Q: A proline in a loop of the target, a DUF192 domain-containing protein from Rhizobiaceae, meets several side chains of a 74-residue minibinder. Here are the sequences.

Target: MIAHGSKEVTTMFLLKAITLVSLLNANCDVAAIEIAKRPLIVMVANASDERSRGLMRRRVLSPFDGMIFAYDSPHHVRLWMQDTPLPLDMLFFDGNGRLVSLHRNAVPLDQAPIDGGSNVQYVVELQAGGHPDILAEPNILELNACNGILVDEQLRNKTRRPIP

Starting binder: MSEDEKLEKEMIEYYSKYGIEIEKKDGAYVISFKLGDESGSITIRSKNPPVALYFTYLIGKKLVEEIEEEKKKQ

How do they fit together?

A: That is the target's Pro63, touched by the binder's third strand and second helix. The same helix covers target Val9, Phe13, Val30, Ala32 and Ile41. Every structure and outcome here is computed, not measured. Mutated positions are always the binder's, and the residues they contact are the target's.

Q: Round one makes L35H, I42K, K62Y and L63M. Leu35 grazes Ser62, the other three touch Pro63, and Lys62 forms a salt bridge with Asp65. Is that predicted to help or harm binding?

A: It harms it, and no reliable pose emerges. Putting charge beside the proline and removing the salt bridge are both plausible causes.

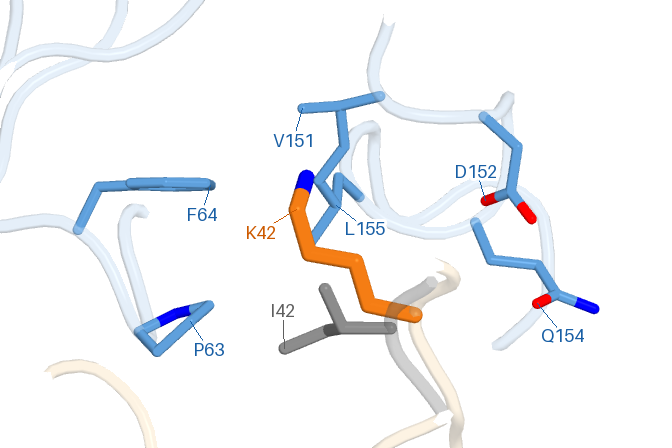
I42K is overlaid on the earlier pose near Pro63 and Phe64, with the old side chain gray, the new one orange and target residues blue. Dashes in these pictures mark polar contacts in a single prediction; the description keeps to bonds found in a majority of the models.

Q: Next come E10Q, I42K, F55Q and L58S. Glu10 touches Met1 and Ile42 touches Pro63. On the second helix, Phe55 covers a patch including Val30, Ala32 and Ile41, and Leu58 meets Ile41. Is looser binding expected?

A: Yes, looser, with no dependable pose. Polar side chains probably cover that hydrophobic patch poorly.

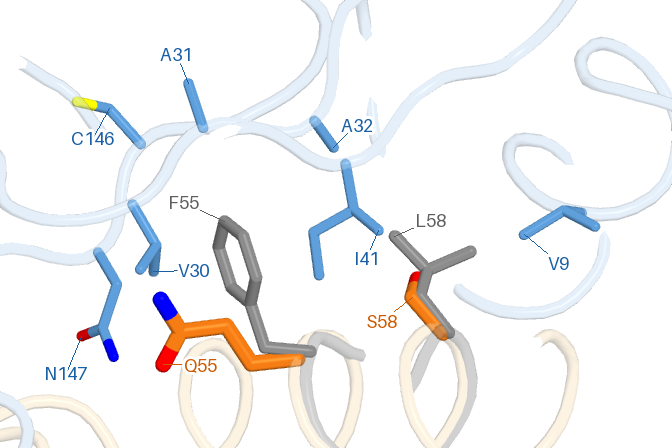
F55Q and L58S are overlaid on the earlier pose near Val30, Ala32 and Ile41.

Q: Take E38D, F55M and Y57E. Glu38 pairs with Arg161, Phe55 covers that patch, and Tyr57 contacts Ile2, Val9 and Phe13 and hydrogen-bonds to Ala3's backbone. Would predicted binding stay the same?

A: No, it decreases, and the placement is uncertain. Losing two aromatic rings from a nonpolar face may be responsible.

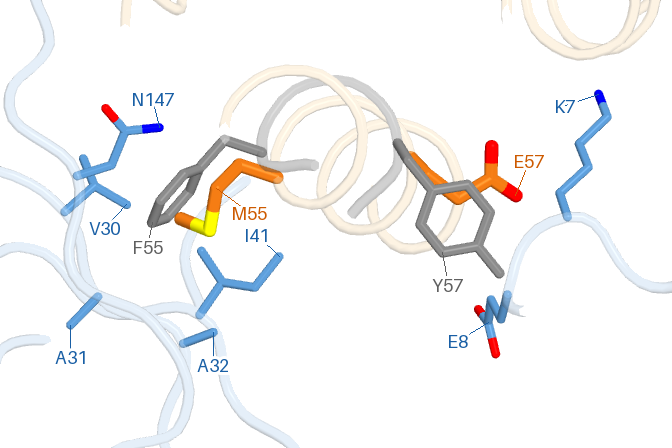
F55M and Y57E appear with Glu8, Val30 and Ile41.

Q: Round four makes F33Y, K34R, I42V and Y54F. Phe33 and Lys34, on the second strand, lack steady contacts. Ile42 touches Pro63, and Tyr54 meets Val9, Phe13, Leu15 and Ala32. Does this raise, lower or preserve predicted binding?

A: It raises it greatly, giving a new lead. The pose shifts: Tyr33 brushes Ser62, Pro63 and Arg156, Val42 keeps Pro63, Phe54 meets Leu15 and Ile18, and Arg34 stays clear. Binder Ile44 also gains Val151. The overall fit may be better, but no single mutation can claim the credit.

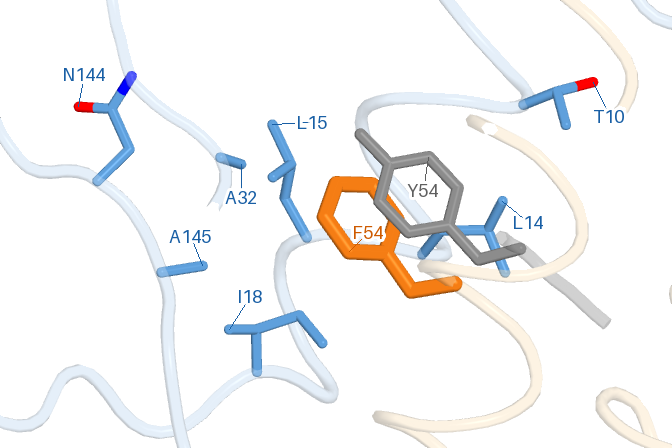
Y54F appears with Leu15, Ile18 and Ala32.

Q: Consider L7Y, Y33I, E38T and S41T. Leu7, on the first helix, grazes Phe13, and Tyr33 grazes Pro63. Glu38 now pairs with Arg160, and Ser41 bonds backbone to backbone with Gln154. True or false: this is predicted to outperform the current lead.

A: False, it falls far short, without a credible pose. The lost salt bridge or added bulk at position 7 could contribute.

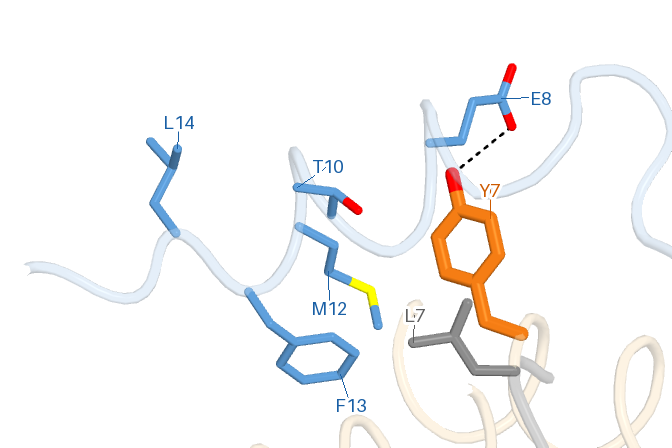
L7Y appears with Met12, Phe13 and Leu14.

Q: What about L7I, S39E, F54Y and F55I? Leu7 lightly touches Phe13, and Ser39 lightly touches Leu155 through Asn157. Phe54 meets Leu15 and Ile18, while Phe55 meets Val30, Ala31, Ile41 and Ile149. Does the prediction show help or harm?

A: Substantial help, and this becomes the current lead. In a shifted pose, Ile7 rests on Met12 and Phe13, Tyr54 regains its original partners, and Ile55 covers Val30 and Ile41. Glu39 forms salt bridges with Arg156 and Lys158 and bonds to Arg156's backbone. Better hydrophobic fit and strand pairing may both contribute.

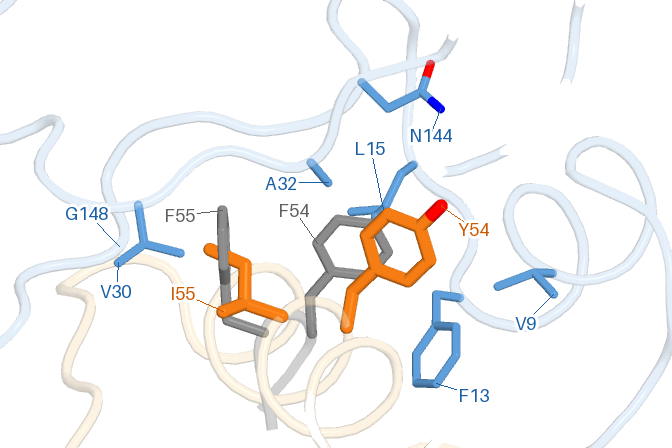
F54Y and F55I appear with Val9, Phe13, Val30 and Ala32.

Q: Round seven makes Y33A, L35G, R45M and L63W. Tyr33 and Leu63 touch Pro63, Leu35 grazes Ser62, and Arg45 bonds to Ile149's backbone and touches Val151. Is the target predicted to be held less tightly?

A: Yes, much less. Met45 keeps those partners and Trp63 adds a hydrogen bond to Ser62, but Ala33 and Gly35 make no steady contact. Stripping those side chains probably uncovers the proline's loop and loosens the binder's sheet.

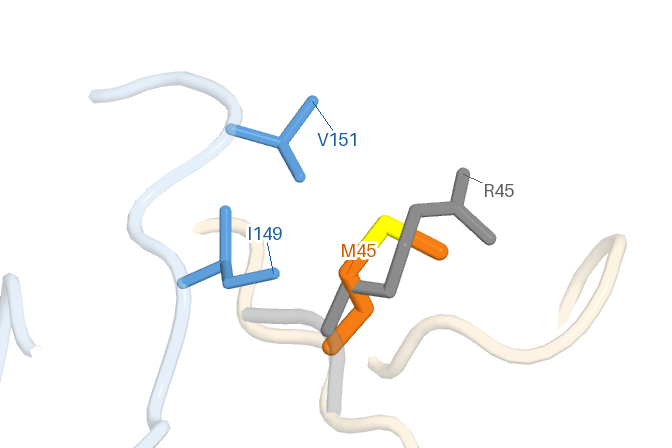
R45M appears with Ile149 and Val151.

Q: Now take I7S, G40A, L58F and K62Q. Ile7 meets Met12 and Phe13, Gly40 skims Gln154 and Leu155, Leu58 meets Ala32 and Ile41, and Lys62 touches Phe64 and pairs with Asp65. Would computed binding hold steady?

A: No, it drops sharply, leaving no trustworthy pose. Serine offers less hydrophobic surface, glutamine cannot form the salt bridge, and the larger residues may crowd the interface.

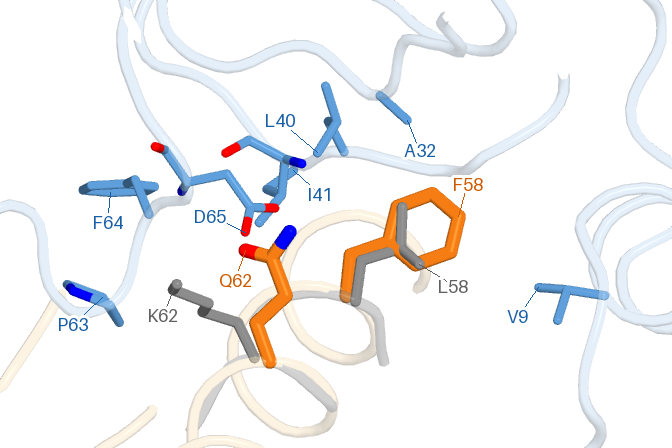
L58F and K62Q are overlaid on the earlier pose near Ala32, Ile41 and Asp65.

Q: Next are Y15F, Y33F, L35I and I59D. Tyr15 has no steady partner, Tyr33 touches Pro63, Leu35 grazes Ser62, and Ile59 lies against Pro63 and Phe64. Is predicted binding raised, lowered or preserved?

A: Lowered greatly, with no reliable placement. Aspartate against two nonpolar rings is the likeliest culprit, though it is not tested alone.

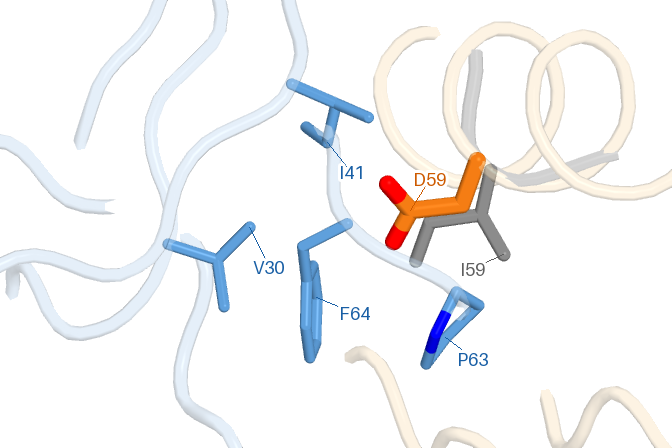
I59D is overlaid on the earlier pose near Pro63 and Phe64.

Q: Round ten makes E8D, E38L, V51A and L63Q. Glu8 has no steady contact, Glu38 touches Leu155 and Asn157, Val51 touches Ala145, and Leu63 touches Pro63. True or false: the predictions put this above the current lead.

A: False, it underperforms. Asp8 stays clear, Leu38 keeps both partners, and Gln63 adds a hydrogen bond to Ser62. Ala51 only skims Ala145, however, and contacts with Val9, Phe13 and Phe64 are lost elsewhere. Thinner hydrophobic packing may outweigh the new bond.

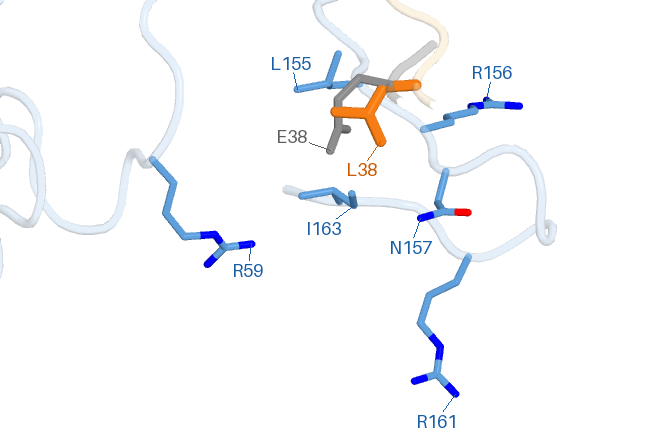
E38L appears with Leu155, Arg156 and Asn157.

Q: Consider L35F, E39I, G40S and I59F. Leu35 grazes Ser62, Glu39 pairs with Arg156 and Lys158, Gly40 skims Gln154 and Leu155, and Ile59 meets Pro63 and Phe64. Is the expected effect helpful or harmful?

A: Very harmful, and no dependable pose results. Added bulk at positions 35, 40 and 59 may not fit, and the salt bridges are removed too.

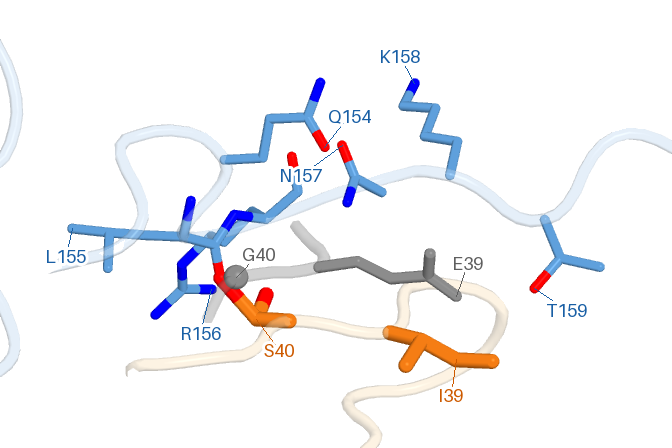
E39I and G40S appear with Gln154, Arg156 and Lys158.

Q: Then come S2T, E39S and T56I. Ser2, in a loop, and Thr56, on the second helix, have no steady contacts. Glu39 has its two salt bridges and its backbone bond to Arg156. Is weaker binding predicted?

A: No, tighter, so this becomes the current lead. Ser39 keeps only the backbone bond, suggesting the salt bridges are dispensable. Thr2 and Ile56 stay off the target, while binder Glu38 gains Arg156 and Val51 gains Asn147. Other contacts vanish, so the interface does not clearly explain the gain.

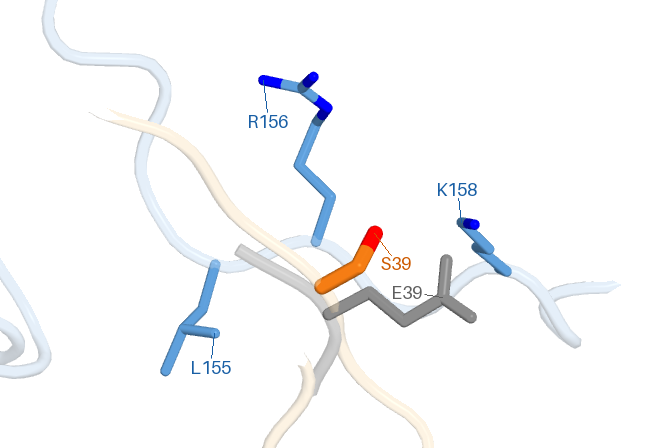
E39S appears with Leu155, Arg156 and Lys158.

Q: Round thirteen makes E38N, R45N, V51T and I55Y. Glu38 lies along Leu155 through Asn157, Arg45 bonds to Asn147 and Gly148, Val51 touches Asn147, and Ile55 covers Val30 through Ala32 and Ile41. Would modelled binding be unchanged?

A: No, it falls steeply. Tyr55 adds Cys146, Ile149 and a hydrogen bond to Ala32's backbone, Asn38 bonds to Asn157, and Thr51 meets Ile149. But Asn45 now pairs with Leu150, and binder Thr43 loses Val151. Disturbed strand pairing may cost more than the new contacts bring.

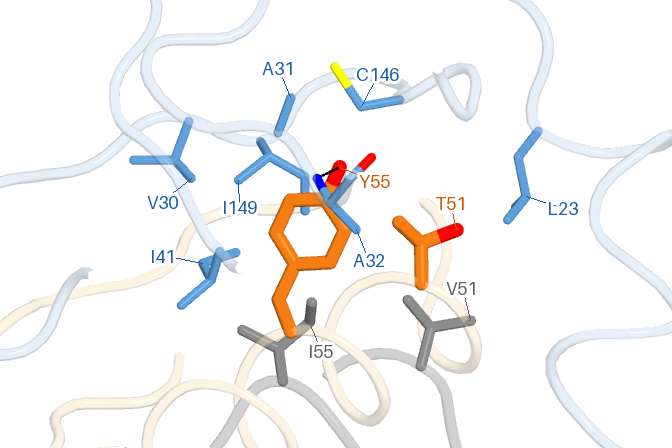
I55Y and V51T appear with Val30, Ala32, Ile41 and Ile149.

Q: Take Y33Q, V42I, T43P and Y54F. Tyr33 touches Pro63 and Leu155, Val42 grazes Pro63 and Phe64, Thr43 bonds to the backbones of Leu150 and Val151, and Tyr54 meets Val9, Phe13, Leu15 and Ala32. Does predicted binding rise, fall or hold?

A: It falls a long way, and the pose shifts. Ile42 presses on Pro63 and Phe64, but Gln33 and Pro43 lose contact and Phe54 meets only Ala145. Proline lacks a backbone NH, so it probably breaks the strand pairing. Y54F also features in an earlier gain, so its role is unclear.

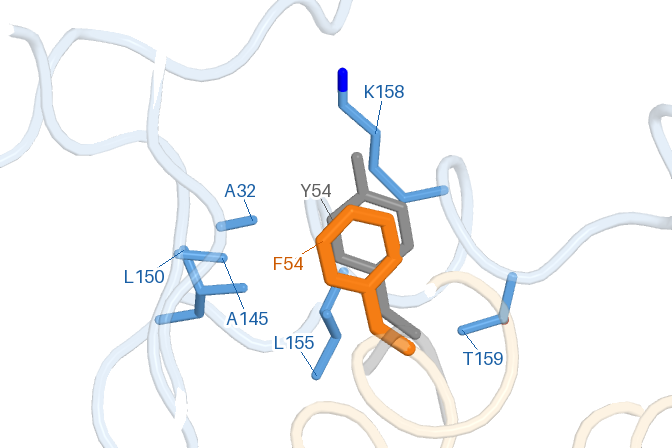
Y54F appears with Ala32 and Ala145, the old binder overlaid on the new pose.

Q: Next are Y57F, L58Y and E66Q, all on the second helix. Tyr57 touches Val9 and Phe13, Leu58 touches Ala32 and Ile41, and Glu66 hydrogen-bonds to Ser62. True or false: this is expected to beat the current lead.

A: False, it trails badly. Gln66 keeps its bond, and Tyr58 reaches Pro39, Leu40 and Ile41, bonding to Pro39's backbone. Yet Phe57 loses contact, binder Tyr54 loses Phe13, and Ile55 loses Ile41. The larger ring at 58 may push the helix off its patch.

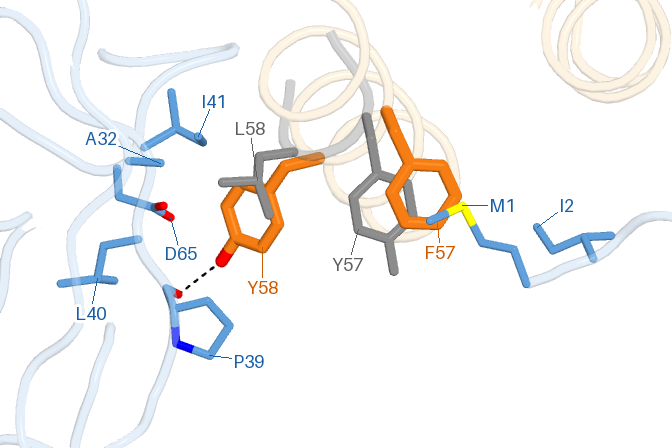
L58Y and Y57F appear with Ala32, Pro39 and Ile41.

Q: What about L53R, Y54V and K62E? Leu53 touches Phe13, Tyr54 spans Val9, Phe13, Leu15 and Ala32, and Lys62 pairs with Asp65. Do they help or harm predicted binding?

A: They harm it greatly, with no credible pose. Glutamate would likely repel Asp65, while arginine and the smaller valine probably cover Phe13 poorly.

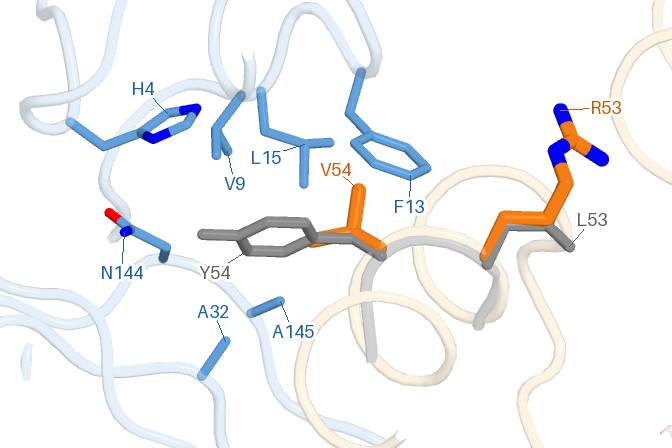
Y54V and L53R are overlaid on the earlier pose near Val9, Phe13 and Leu15.

Q: Round seventeen makes Y33F, T43V, A52E and Y54H. Tyr33 meets Pro63 and Leu155, Thr43 pairs with Leu150 and Val151, Ala52 grazes Asn147, and Tyr54 has the same partners as before. Is a looser hold predicted?

A: Yes, far looser, and the placement is unreliable. Histidine may be too small and polar for that hydrophobic site, and Glu52 may crowd Asn147.

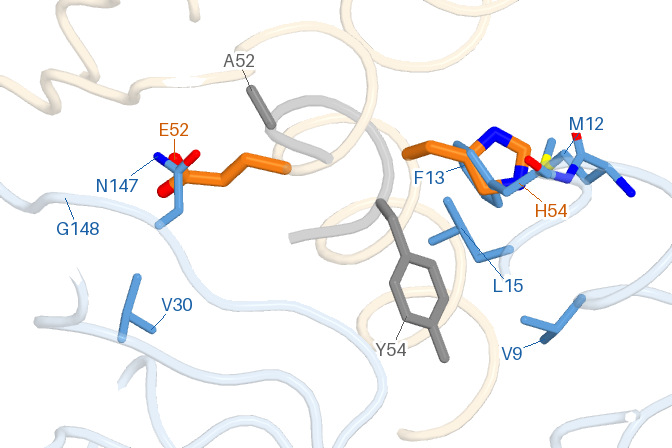
Y54H and A52E are overlaid on the earlier pose near Phe13, Leu15 and Asn147.

Q: Which design comes out best, and what does this target want?

A: The round twelve design, which has a confidently modelled interface and is predicted to bind far better than the start. It carries S2T, L7I, F33Y, K34R, I42V, F55I and T56I.

Final binder: MTEDEKIEKEMIEYYSKYGIEIEKKDGAYVISYRLGDESGSVTIRSKNPPVALYIIYLIGKKLVEEIEEEKKKQ

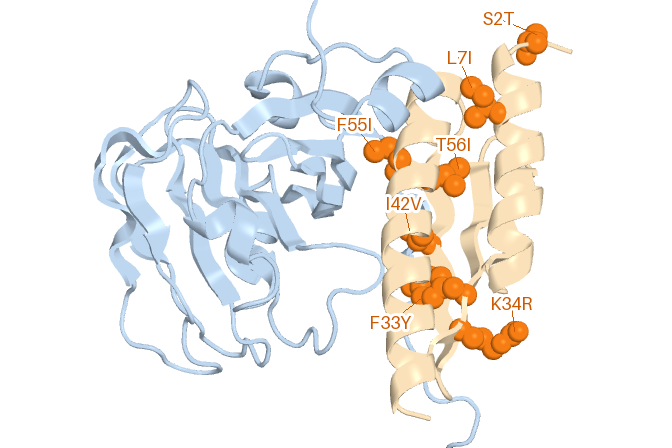
The whole final complex shows the target in pale blue, the binder in pale orange and side chains that differ from the start as orange spheres.

A: Because mutations come in groups, individual preferences remain inferences. The predictions favor a hydrophobic binder face, with Ile7, Leu53, Tyr54 and Tyr57 around target Phe13, and medium-sized aliphatic Ile55 and Leu58 on target Ala32 and Ile41. They favor binder Tyr33, Ile59 and Leu63 around target Pro63, and a positive Lys62 opposite target Asp65. The binder's third strand should keep its backbone bonds, from positions 39, 41, 43 and 45, to the target stretch between Asn147 and Arg156.

The predictions argue against charge on the hydrophobic patches, proline in the pairing strand, larger rings at position 58, and trading nonpolar packing for an extra hydrogen bond.